# Antibody design against Desulfarculaceae tRNA 2-thiouridine synthesizing protein C

Target sequence: MEGIERVCILVNEPQDSWEGLRSTLGLLVENLWGACFFIDTTIELPAEKSEEEFQENLEMLDDLEGECYTNVKANADRFEFLEYLSLEEMVEKIKTYQIIVPF

Starting Fv, with heavy (HC) and light (LC) chains each numbered sequentially: VH: EVQLLQSGAELVRPGALVKLSCKASGFDITKYKMHWVKQRPEQGLEWFGWILLFLDRDIYDPKFQGKASITADTSSNTAYLQLSSLTSEDTAVYYCAGIRRVRLLENYWGQGTSVTVSS VL: DVLMTQTPLSLPVSLGDQASISCRSSQSLINFNGNNLLEWYLQKPGQSPKLLIYKASNRFSGVPDRFSGSGSGTDFTLKISRVEAEDLGVYYCFQSFGRIHTFGGGTKLEIK

Predicted structure:
Amino acid sequence: MEGIERVCILVNEPQDSWEGLRSTLGLLVENLWGACFFIDTTIELPAEKSEEEFQENLEMLDDLEGECYTNVKANADRFEFLEYLSLEEMVEKIKTYQIIVPF
Amino acid sequence: EVQLLQSGAELVRPGALVKLSCKASGFDITKYKMHWVKQRPEQGLEWFGWILLFLDRDIYDPKFQGKASITADTSSNTAYLQLSSLTSEDTAVYYCAGIRRVRLLENYWGQGTSVTVSS
Amino acid sequence: DVLMTQTPLSLPVSLGDQASISCRSSQSLINFNGNNLLEWYLQKPGQSPKLLIYKASNRFSGVPDRFSGSGSGTDFTLKISRVEAEDLGVYYCFQSFGRIHTFGGGTKLEIK
């Protein structure tokens, strides 16, 4: 039960961006592996959240040694700590995870 | 200039409640795990738990649940430890620590608060 | 809980000696990215603990290079290559791998 499997969070709808990233951080802060993948989606924030706040969450993810990927270049250009991967690269990386959670 | 300043020494009666404070200067506590650590006279260090406001998370050692409550206040940049139903076993120095993993690890400790429970 | 066993309890030395302190955990401290979540602290008399080593082997900012940490998994060692008077105090290992974090029992470094 301890030594938990690797978990990835998939975000493929713009409105799920905030909660997807926050859920990934929740795993990492308790020493569980989590990575966040933004697949074929733009990033859209709730009305009360700013771009600066989203960037701060990505900074926290980097501080926790987590990973965050997207196959949409505009997302990676928009935010630091959000790495561009082609769709093919992304699929190969996702296959290495034991637990996949769609958001 | 970065520091954690803890509240002053407490002398309290058995059965009482005390609330200790830990005020940060030079950094925003919301992004740090704020830990609390107990040290009884001439004894080792004993970890209680942490709070991380940024993610709305906290963890307690089960041995201290019901005894200890860890909170924090963003507006005052202060973490708190509340101890209830005090006994002589609670006589100790209590430390707070702020820990964050950035590119380089940040690890700050308060000076400690002495709590004495009169028998 | 992860049990942390520290030896020796007391380590008398002469200034300039090498000192070696052992810490053993009841389970592996290696997290998902291969890092050992093991720290070493020094508490000098009347002071709060000060971090020396994190991730088993990384010296914290401002810590002299005479301090070194080694080991992995369950067995860890702190070495001081040449003990100075300012190094005296109690050394603790600390694990942050488990949800419940634990300190070792401490090793008092003192002059013979």
């Amino acid at each position: 039960m301890e030594g938990i499997e690797r978990v990835c969070i998939l975000v493929n709808e713009p409105q799920d961006s905030w909660e997807g990233l926050r859920s990934t951080l929740g795993l990492l802060v308790e020493n569980l592996w989590g990575a966040c993948f933004f697949i074929d989606t733009t990033i859209e924030l709730p009305a009360e959240k700013s771009e600066e706040e989203f960037q701060e969450n990505l900074e926290m993810l980097d501080d926790l040694e987590g990973e965050c990927y997207t196959n949409v270049k505009a997302n990676a250009d928009r935010f630091e700590f959000l790495e561009y991967l082609s769709l093919e690269e992304m699929v190969e990386k996702i296959k290495t995870y034991q637990i996949i959670v769609p958001f | 200039e970065v520091q954690l300043l803890q509240s002053g020494a407490e002398l309290v009666r058995p059965g009482a409640l005390v609330k200790l404070s830990c005020k940060a200067s030079g950094f925003d506590i919301t992004k740090y795990k704020m830990h609390w650590v107990k040290q009884r006279p001439e004894q080792g260090l004993e970890w209680f738990g942490w709070i991380l406001l940024f993610l709305d998370r906290d963890i307690y050692d089960p041995k201290f649940q019901g005894k200890a409550s860890i909170t924090a206040d963003t507006s005052s940049n202060t973490a708190y430890l509340q101890l209830s139903s005090l006994t002589s076993e609670d006589t100790a120095v209590y430390y707070c620590a702020g820990i964050r993993r950035v590119r380089l690890l940040e690890n700050y400790w308060g000076q400690g608060t002495s709590v004495t429970v009169s028998s | 809980d992860v049990l942390m066993t520290q030896t020796p309890l007391s380590l008398p030395v002469s200034l300039g000696d090498q000192a070696s302190i052992s810490c053993r955990s009841s389970q592996s401290l290696i997290n998902f990215n291969g890092n050992n979540l093991l720290e070493w602290y020094l508490q000098k008399p009347g002071q709060s603990p000060k971090l020396l080593i994190y991730k088993a082997s990384n010296r914290f900012s401002g810590v002299p290079d005479r301090f070194s940490g080694s080991g992995s998994g369950t067995d860890f060692t702190l070495k001081i290559s040449r003990v100075e008077a300012e190094d005296l105090g109690v050394y603790y290992c600390f694990q942050s791998f488990g949800r419940i974090h634990t300190f070792g029992g401490g090793t008092k470094l003192e002059i013979k």

All structures and effects on binding described here are computer predictions, not measurements.

## Round 1: HC F54Q, HC I59P, LC L37A

HC F54, in CDR-H2, rests against the target's E56, N57 and M60, and its backbone hydrogen-bonds to target R22. HC I59 and LC L37 only graze target E30 and N31, respectively.

The modelled interface deteriorates, so the starting design remains the running best. The pose shifts, HC Q54 keeps only target R22 and M60, and the other replacements make no steady contact. Losing the aromatic ring may matter, but its effect is not isolated.

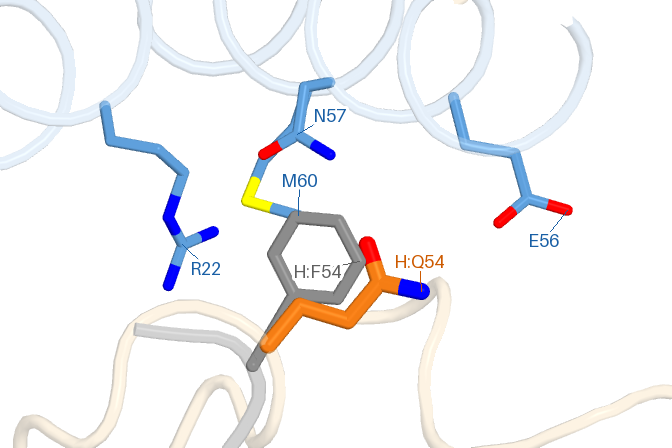
HC F54Q beside target R22, E56, N57 and M60, with the old side chain gray, the new one orange and target residues blue. The close-ups each come from a single predicted structure, whose polar contacts are dashed; the discussion ignores those that don't recur across predictions.

## Round 2: LC F32P

LC F32, in CDR-L1, lies against the target's L28, N31, L32 and W33.

Proline outperforms it in silico and is carried forward. It sits against target R6 and W33, while CDR-H3 gains contacts with target D63 and E59, although some salt bridges are lost. Proline restricts the backbone, which may hold CDR-L1 in a favorable shape.

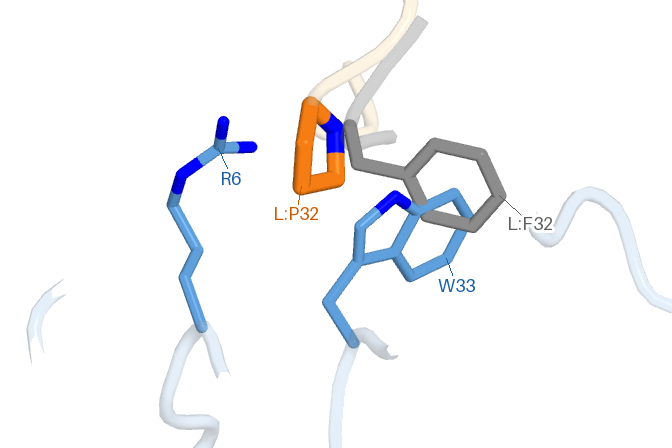
LC F32P with target R6 and W33, the old binder overlaid on the new pose.

## Round 3: LC P32W

Tryptophan replaces the proline that touches the target's R6 and W33.

The predicted effect is negative, and proline stays. LC W32 reaches target L28, W33 and E65, but the pose moves and those recent CDR-H3 contacts disappear. Extra aromatic surface apparently cannot substitute for proline's geometry.

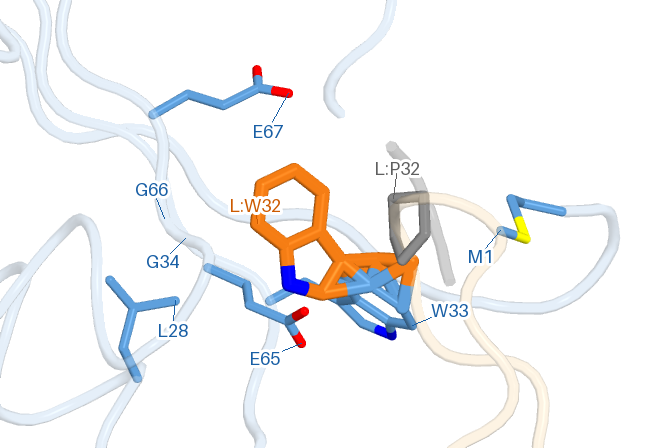
LC P32W with target L28, W33, E65 and neighboring residues.

## Round 4: HC L52Y, HC F54Y, HC R101H

HC L52 touches the target's M60, and HC F54 covers target E56, N57 and M60. HC R101, in CDR-H3, forms salt bridges with target D62 and E65 and backbone hydrogen bonds involving D62 and D63.

The combination ranks worse and is dropped. In a shifted pose, HC Y52 meets target V29, HC Y54 hydrogen-bonds to target N57 and R22, and HC H101 merely leans on target D63. Both HC L52 and HC L55 lose their hold on target M60, a possible hydrophobic cost.

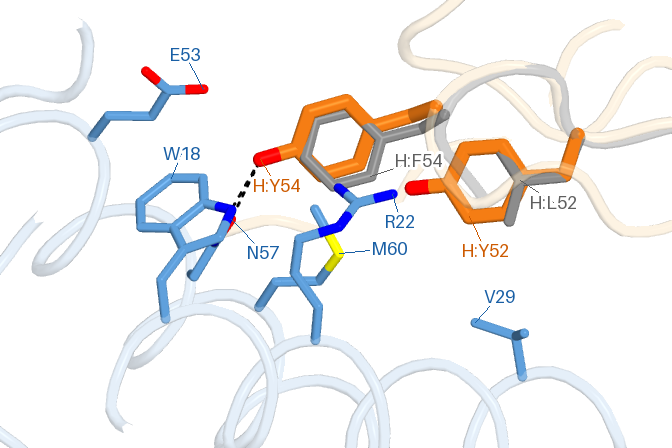
HC L52Y and F54Y near target R22, V29, N57 and M60, the old binder overlaid on the new pose.

## Round 5: LC P32L, LC R99S

LC P32 contacts the target's R6 and W33, while LC R99, in CDR-L3, lies against target N31.

This pair underperforms badly in silico and is discarded. LC L32 keeps proline's partners and adds target I4, and LC S99 hydrogen-bonds to target E30. However, the pose shifts, and HC L52 and L55 leave target M60. Removing proline's constraint could be responsible, though the serine may contribute.

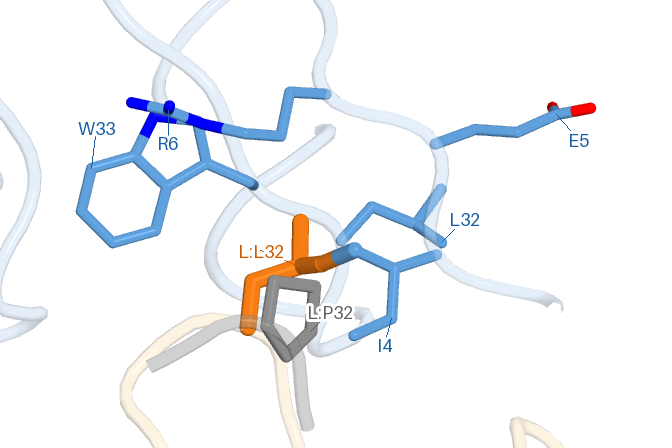
LC P32L near target I4, R6 and W33, the old binder overlaid on the new pose.

## Round 6: HC R57K, LC N35H

HC R57 forms a salt bridge with the target's E30, lies against target V29 and hydrogen-bonds to its backbone. LC N35 hydrogen-bonds to target E65.

The modelled interface improves, and both replacements enter the running best. HC K57 keeps the salt bridge and packing but loses the hydrogen bond, while LC H35 still bonds to target E65. Both suit their acidic partners, but the contacts do not explain the gain.

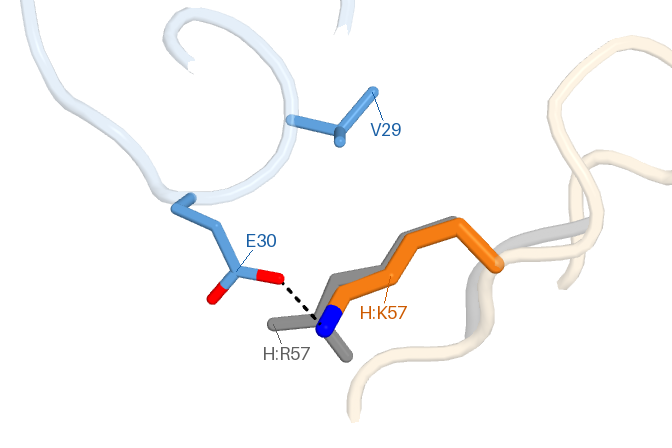
HC R57K beside target V29 and E30.

## Round 7: LC L37V

LC L37, in CDR-L1, now rests against the target's E65.

The valine variant ranks worse, so leucine is retained. The shorter side chain makes no steady target contact. LC N33 also loses target E65 and E67, and LC F97 loses target W33, suggesting that leucine's size and shape help seat the surrounding loops.

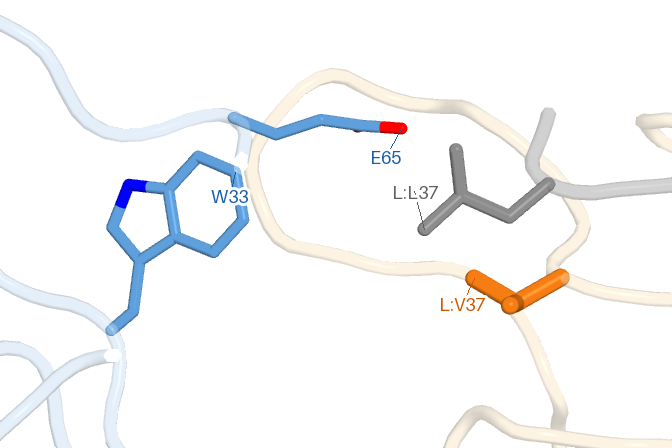
LC L37V near target W33 and E65.

## Round 8: LC P32V

Valine, similar in size, replaces the proline next to the target's R6 and W33.

The predicted effect is strongly negative, and the replacement is rejected. LC V32 touches both residues plus target I4, yet CDR-H3 again loses contacts with target D63 and E59. Since aromatic and aliphatic alternatives alike trail proline, its backbone constraint is the likeliest advantage.

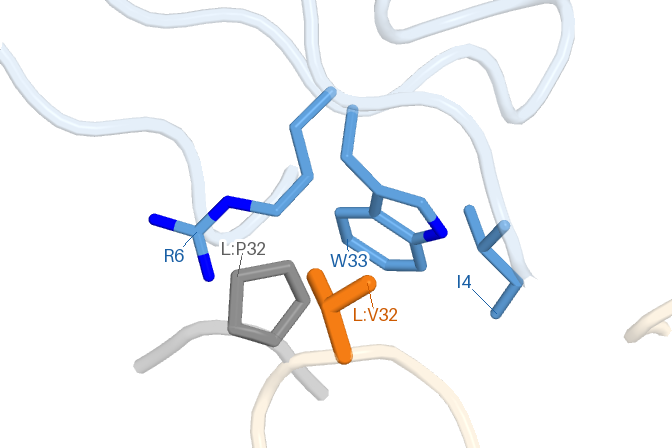
LC P32V with target I4, R6 and W33.

## Round 9: HC R101Y, LC N33K, LC R99M

HC R101 forms a salt bridge with the target's E65, and its backbone bonds to target D63. LC N33 hydrogen-bonds to target E65 and touches E67. LC R99 contacts target N31.

Together the replacements outperform the running best in silico and are adopted. HC Y101 keeps only the backbone bond. LC K33 forms a salt bridge with target D62, bonds to the backbone of target G66 and lies along E65 and E67. LC M99 spreads over target L28, V29 and N31, with a backbone bond to N31. Lysine plausibly suits the acidic patch and methionine the nonpolar helix surface, but neither can be credited alone.

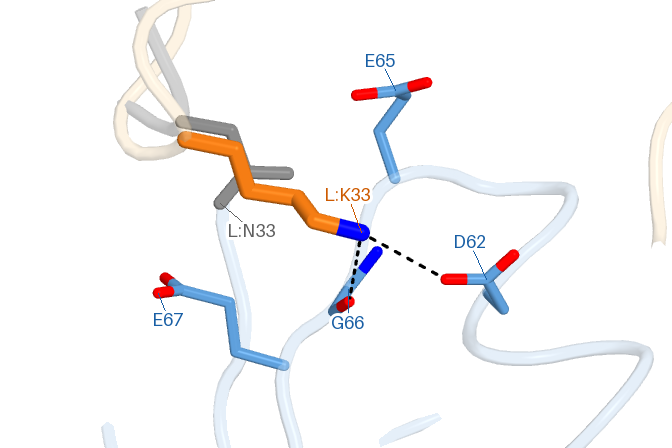
LC N33K with target D62, E65, G66 and E67.

## Round 10: HC F54I, HC R103L

HC F54 covers the target's E56, N57 and M60. HC R103, in CDR-H3, forms salt bridges with target E59 and E80 and rests on F81.

The modelled interface deteriorates, and neither replacement is kept. HC I54 retains the ring's partners and adds a backbone bond to target R22, while HC L103 keeps only target F81. Either the missing ring or the lost salt bridges could account for the decline.

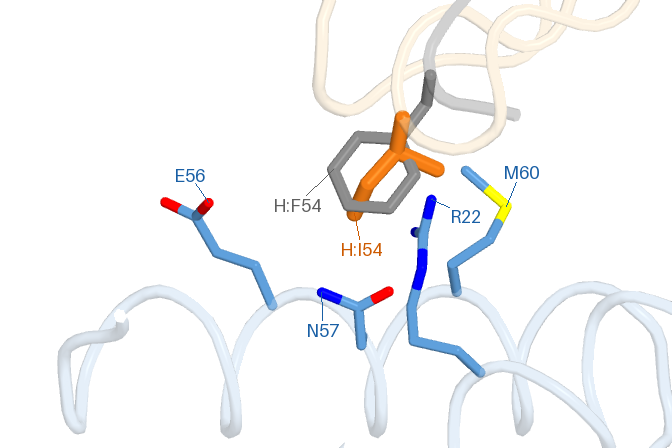
HC F54I with target R22, E56, N57 and M60.

## Round 11: HC Y101H, LC N31S

HC Y101 bonds through its backbone to the target's D63. LC N31 touches target W33 and hydrogen-bonds to target E65.

The ranking is essentially unchanged, and the running best stands. All these contacts survive, probably because the backbone bond needs no particular side chain and serine can donate a hydrogen bond as asparagine does.

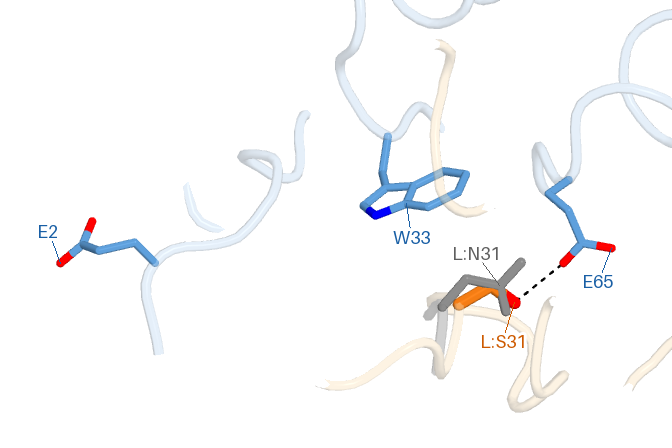
LC N31S near target W33 and E65.

## Round 12: HC R103F, LC G98R

HC R103 pairs with the target's E59 and E80 and touches F81. LC G98, in CDR-L3, just brushes target I4, N31 and W33.

The predicted effect is neutral, so neither is adopted. HC F103 trades the salt bridges for packing against target E80 and F81, while LC R98 forms a salt bridge with target E5. Gains and losses may cancel, or both positions may be tolerant.

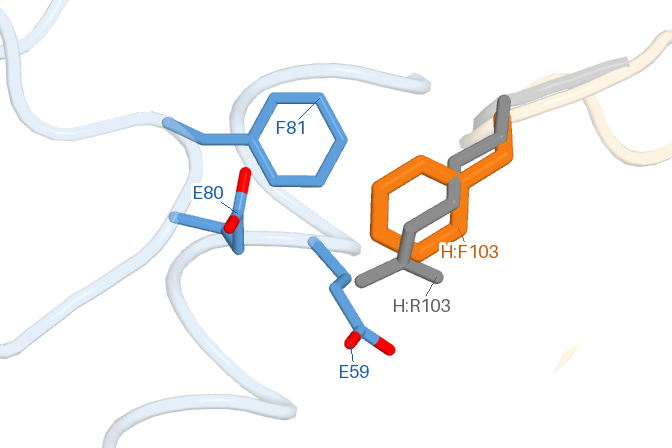
HC R103F with target E59, E80 and F81.

## Round 13: LC G98R

Arginine alone replaces the glycine that skims the target's I4, N31 and W33.

The design performs about the same in silico, and glycine stays. LC R98 pairs with target E5 and both touches and hydrogen-bonds to target N31, without evident benefit. This suggests it was not masking a large penalty from HC R103F in round 12.

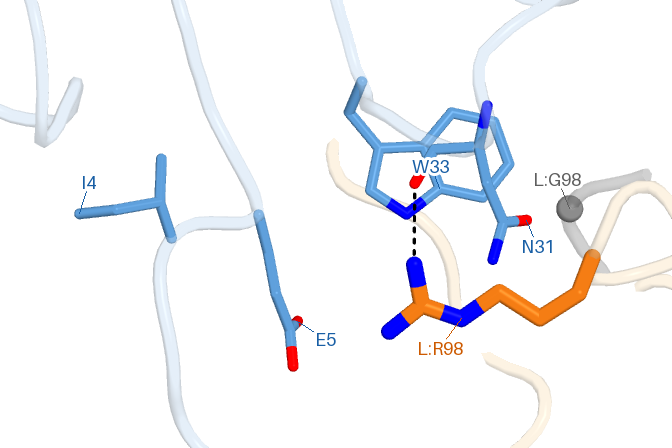
LC G98R with target I4, E5, N31 and W33.

## Round 14: HC Y101K, LC L37Y

HC Y101 makes its backbone bond to the target's D63, and LC L37 lies against target E65.

The pair ranks far worse and is set aside. HC K101 scarcely reaches target D63. LC Y37 hydrogen-bonds to target E65 and touches W33, but HC L55 loses target M60, and HC V102 loses target E59 and F81. The bulkier tyrosine may disturb the fit, although the lysine could share the blame.

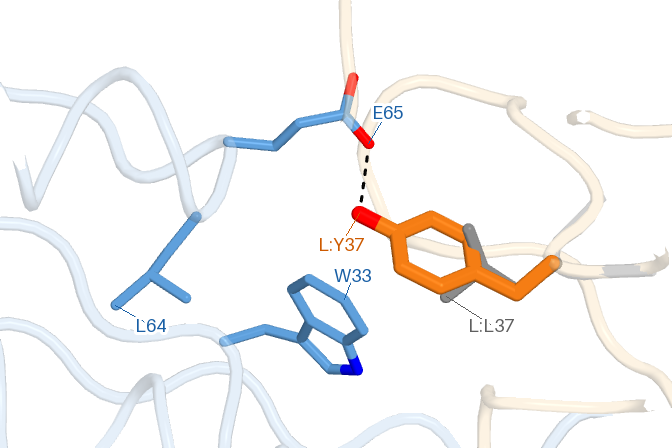
LC L37Y near target W33, L64 and E65, the old binder overlaid on the new pose.

## Round 15: HC F54Y

This replacement adds a hydroxyl to the ring covering the target's E56, N57 and M60.

The modelled interface holds level, and phenylalanine remains. HC Y54 still lies against target E56 and M60 and hydrogen-bonds to N57, while LC M99 loses its backbone bond to target N31. Either ring seems adequate, which points to the other replacements, or the combination, for round 4's decline.

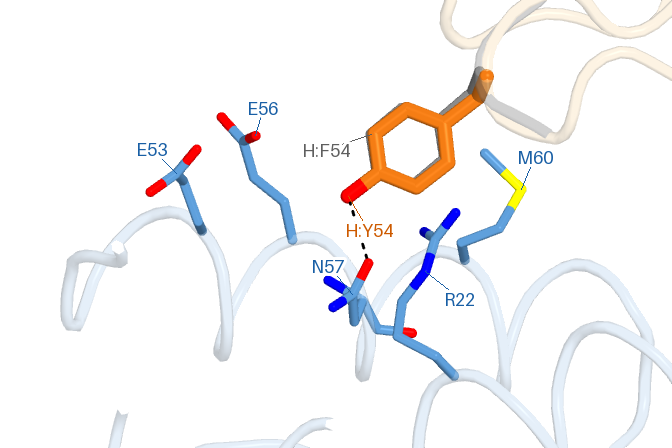
HC F54Y near target E56, N57 and M60.

## Round 16: HC Y101S, LC N31S, LC L37Y

HC Y101 bonds to the target's D63. LC N31 and LC L37 both contact target E65, and the former also touches target W33.

The predicted effect is sharply negative, leaving the running best in place. Both serines preserve the earlier contacts, and LC Y37 adds a hydrogen bond to target E65, so the contacts do not explain the drop. LC L37Y is the main suspect, since it also features in round 14 and LC N31S was tolerated in round 11.

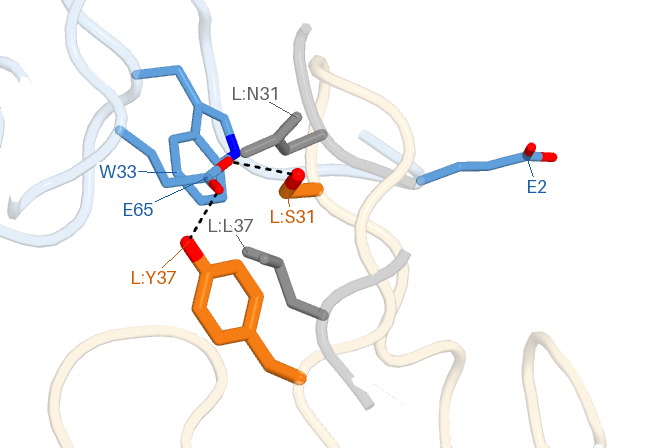
LC N31S and L37Y near target W33 and E65.

## Round 17: HC Y101R, LC I30L, LC M99Q

HC Y101 bonds to the target's D63, LC I30 has no lasting target contact, and LC M99 covers target L28, V29 and N31.

The variant ranks about level and is not retained. HC R101 keeps the backbone bond, and LC L30 still makes no steady contact. LC Q99 holds target V29 and N31 and hydrogen-bonds to the backbone of target L28, so a long, uncharged side chain may suffice there. The tolerated return to arginine hints that round 9's gain came from the LC.

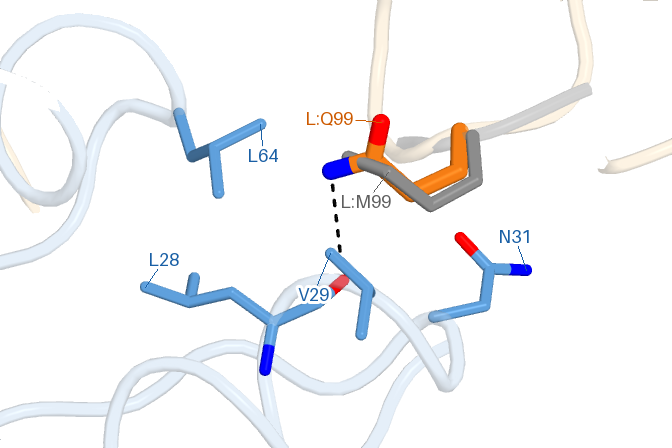
LC M99Q with target L28, V29, N31 and L64.

## Round 18: HC Y101N, HC R103K, LC G98A

HC Y101 bonds to the target's D63, HC R103 engages target E59, E80 and F81, and LC G98 lightly touches target I4, N31 and W33.

The predicted effect is negligible, and the running best is unchanged. HC N101 preserves the backbone bond, HC K103 keeps target E80 and F81, and LC A98 has no steady partner. All three positions appear fairly permissive.

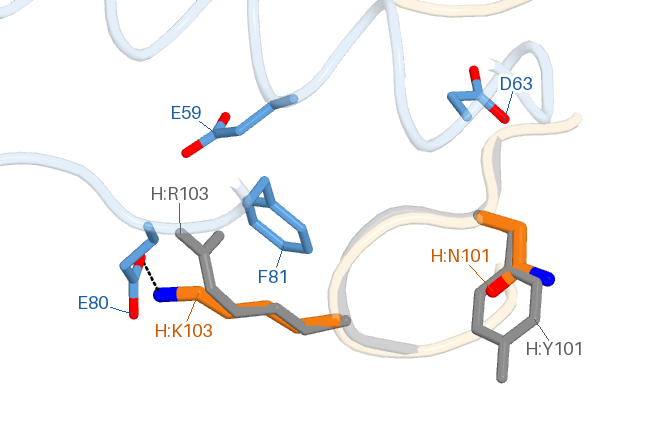
HC R103K and Y101N with target E59, D63, E80 and F81.

## The best design

The round 9 design is the best overall, carrying HC R57K and R101Y with LC F32P, N33K, N35H and R99M. It ranks far better than the start, and its interface is predicted with confidence.

Final sequence: VH: EVQLLQSGAELVRPGALVKLSCKASGFDITKYKMHWVKQRPEQGLEWFGWILLFLDKDIYDPKFQGKASITADTSSNTAYLQLSSLTSEDTAVYYCAGIRYVRLLENYWGQGTSVTVSS VL: DVLMTQTPLSLPVSLGDQASISCRSSQSLINPKGHNLLEWYLQKPGQSPKLLIYKASNRFSGVPDRFSGSGSGTDFTLKISRVEAEDLGVYYCFQSFGMIHTFGGGTKLEIK

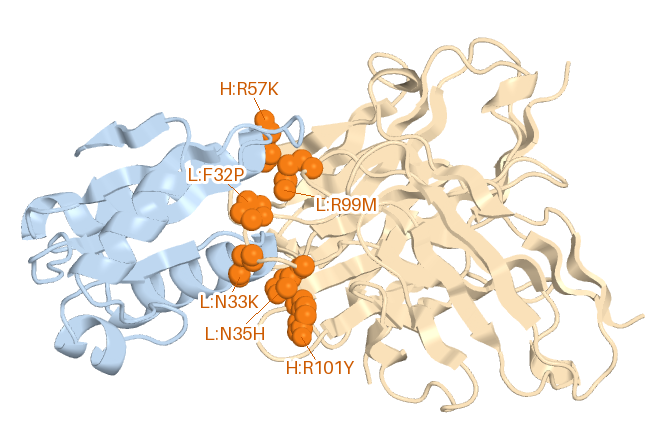
The final complex, with the target pale blue, the binder pale orange and side chains that differ from the start as orange spheres.

## What the target wants

The predictions favor nonpolar cover for the target's helices, combined with positive charges facing its acidic residues. HC L52, F54 and L55 gather around target M60, with either phenylalanine or tyrosine serving at HC 54. Methionine or glutamine at LC 99 fits beside target L28, V29 and N31. HC K31, K57 and R100 pair with target E56, E30 and E59, respectively, while LC K33 reaches target D62. Target E65 takes a salt bridge from LC K55 and hydrogen bonds from LC N31 and H35.

The clearest predicted preferences are proline at LC 32, against target R6 and W33, and leucine at LC 37, against target E65. HC 101 bonds through its backbone and accepts varied side chains. LC 98 is also tolerant, and HC 103 accepts arginine, lysine or phenylalanine beside target F81.

The predictions argue against replacing LC P32, shortening LC L37 or, probably, enlarging it to tyrosine. Nonaromatic residues at HC 54 are also suspect, though they appear only in combinations. An added hydrogen bond or salt bridge often brings no modelled gain, particularly when packing elsewhere loosens.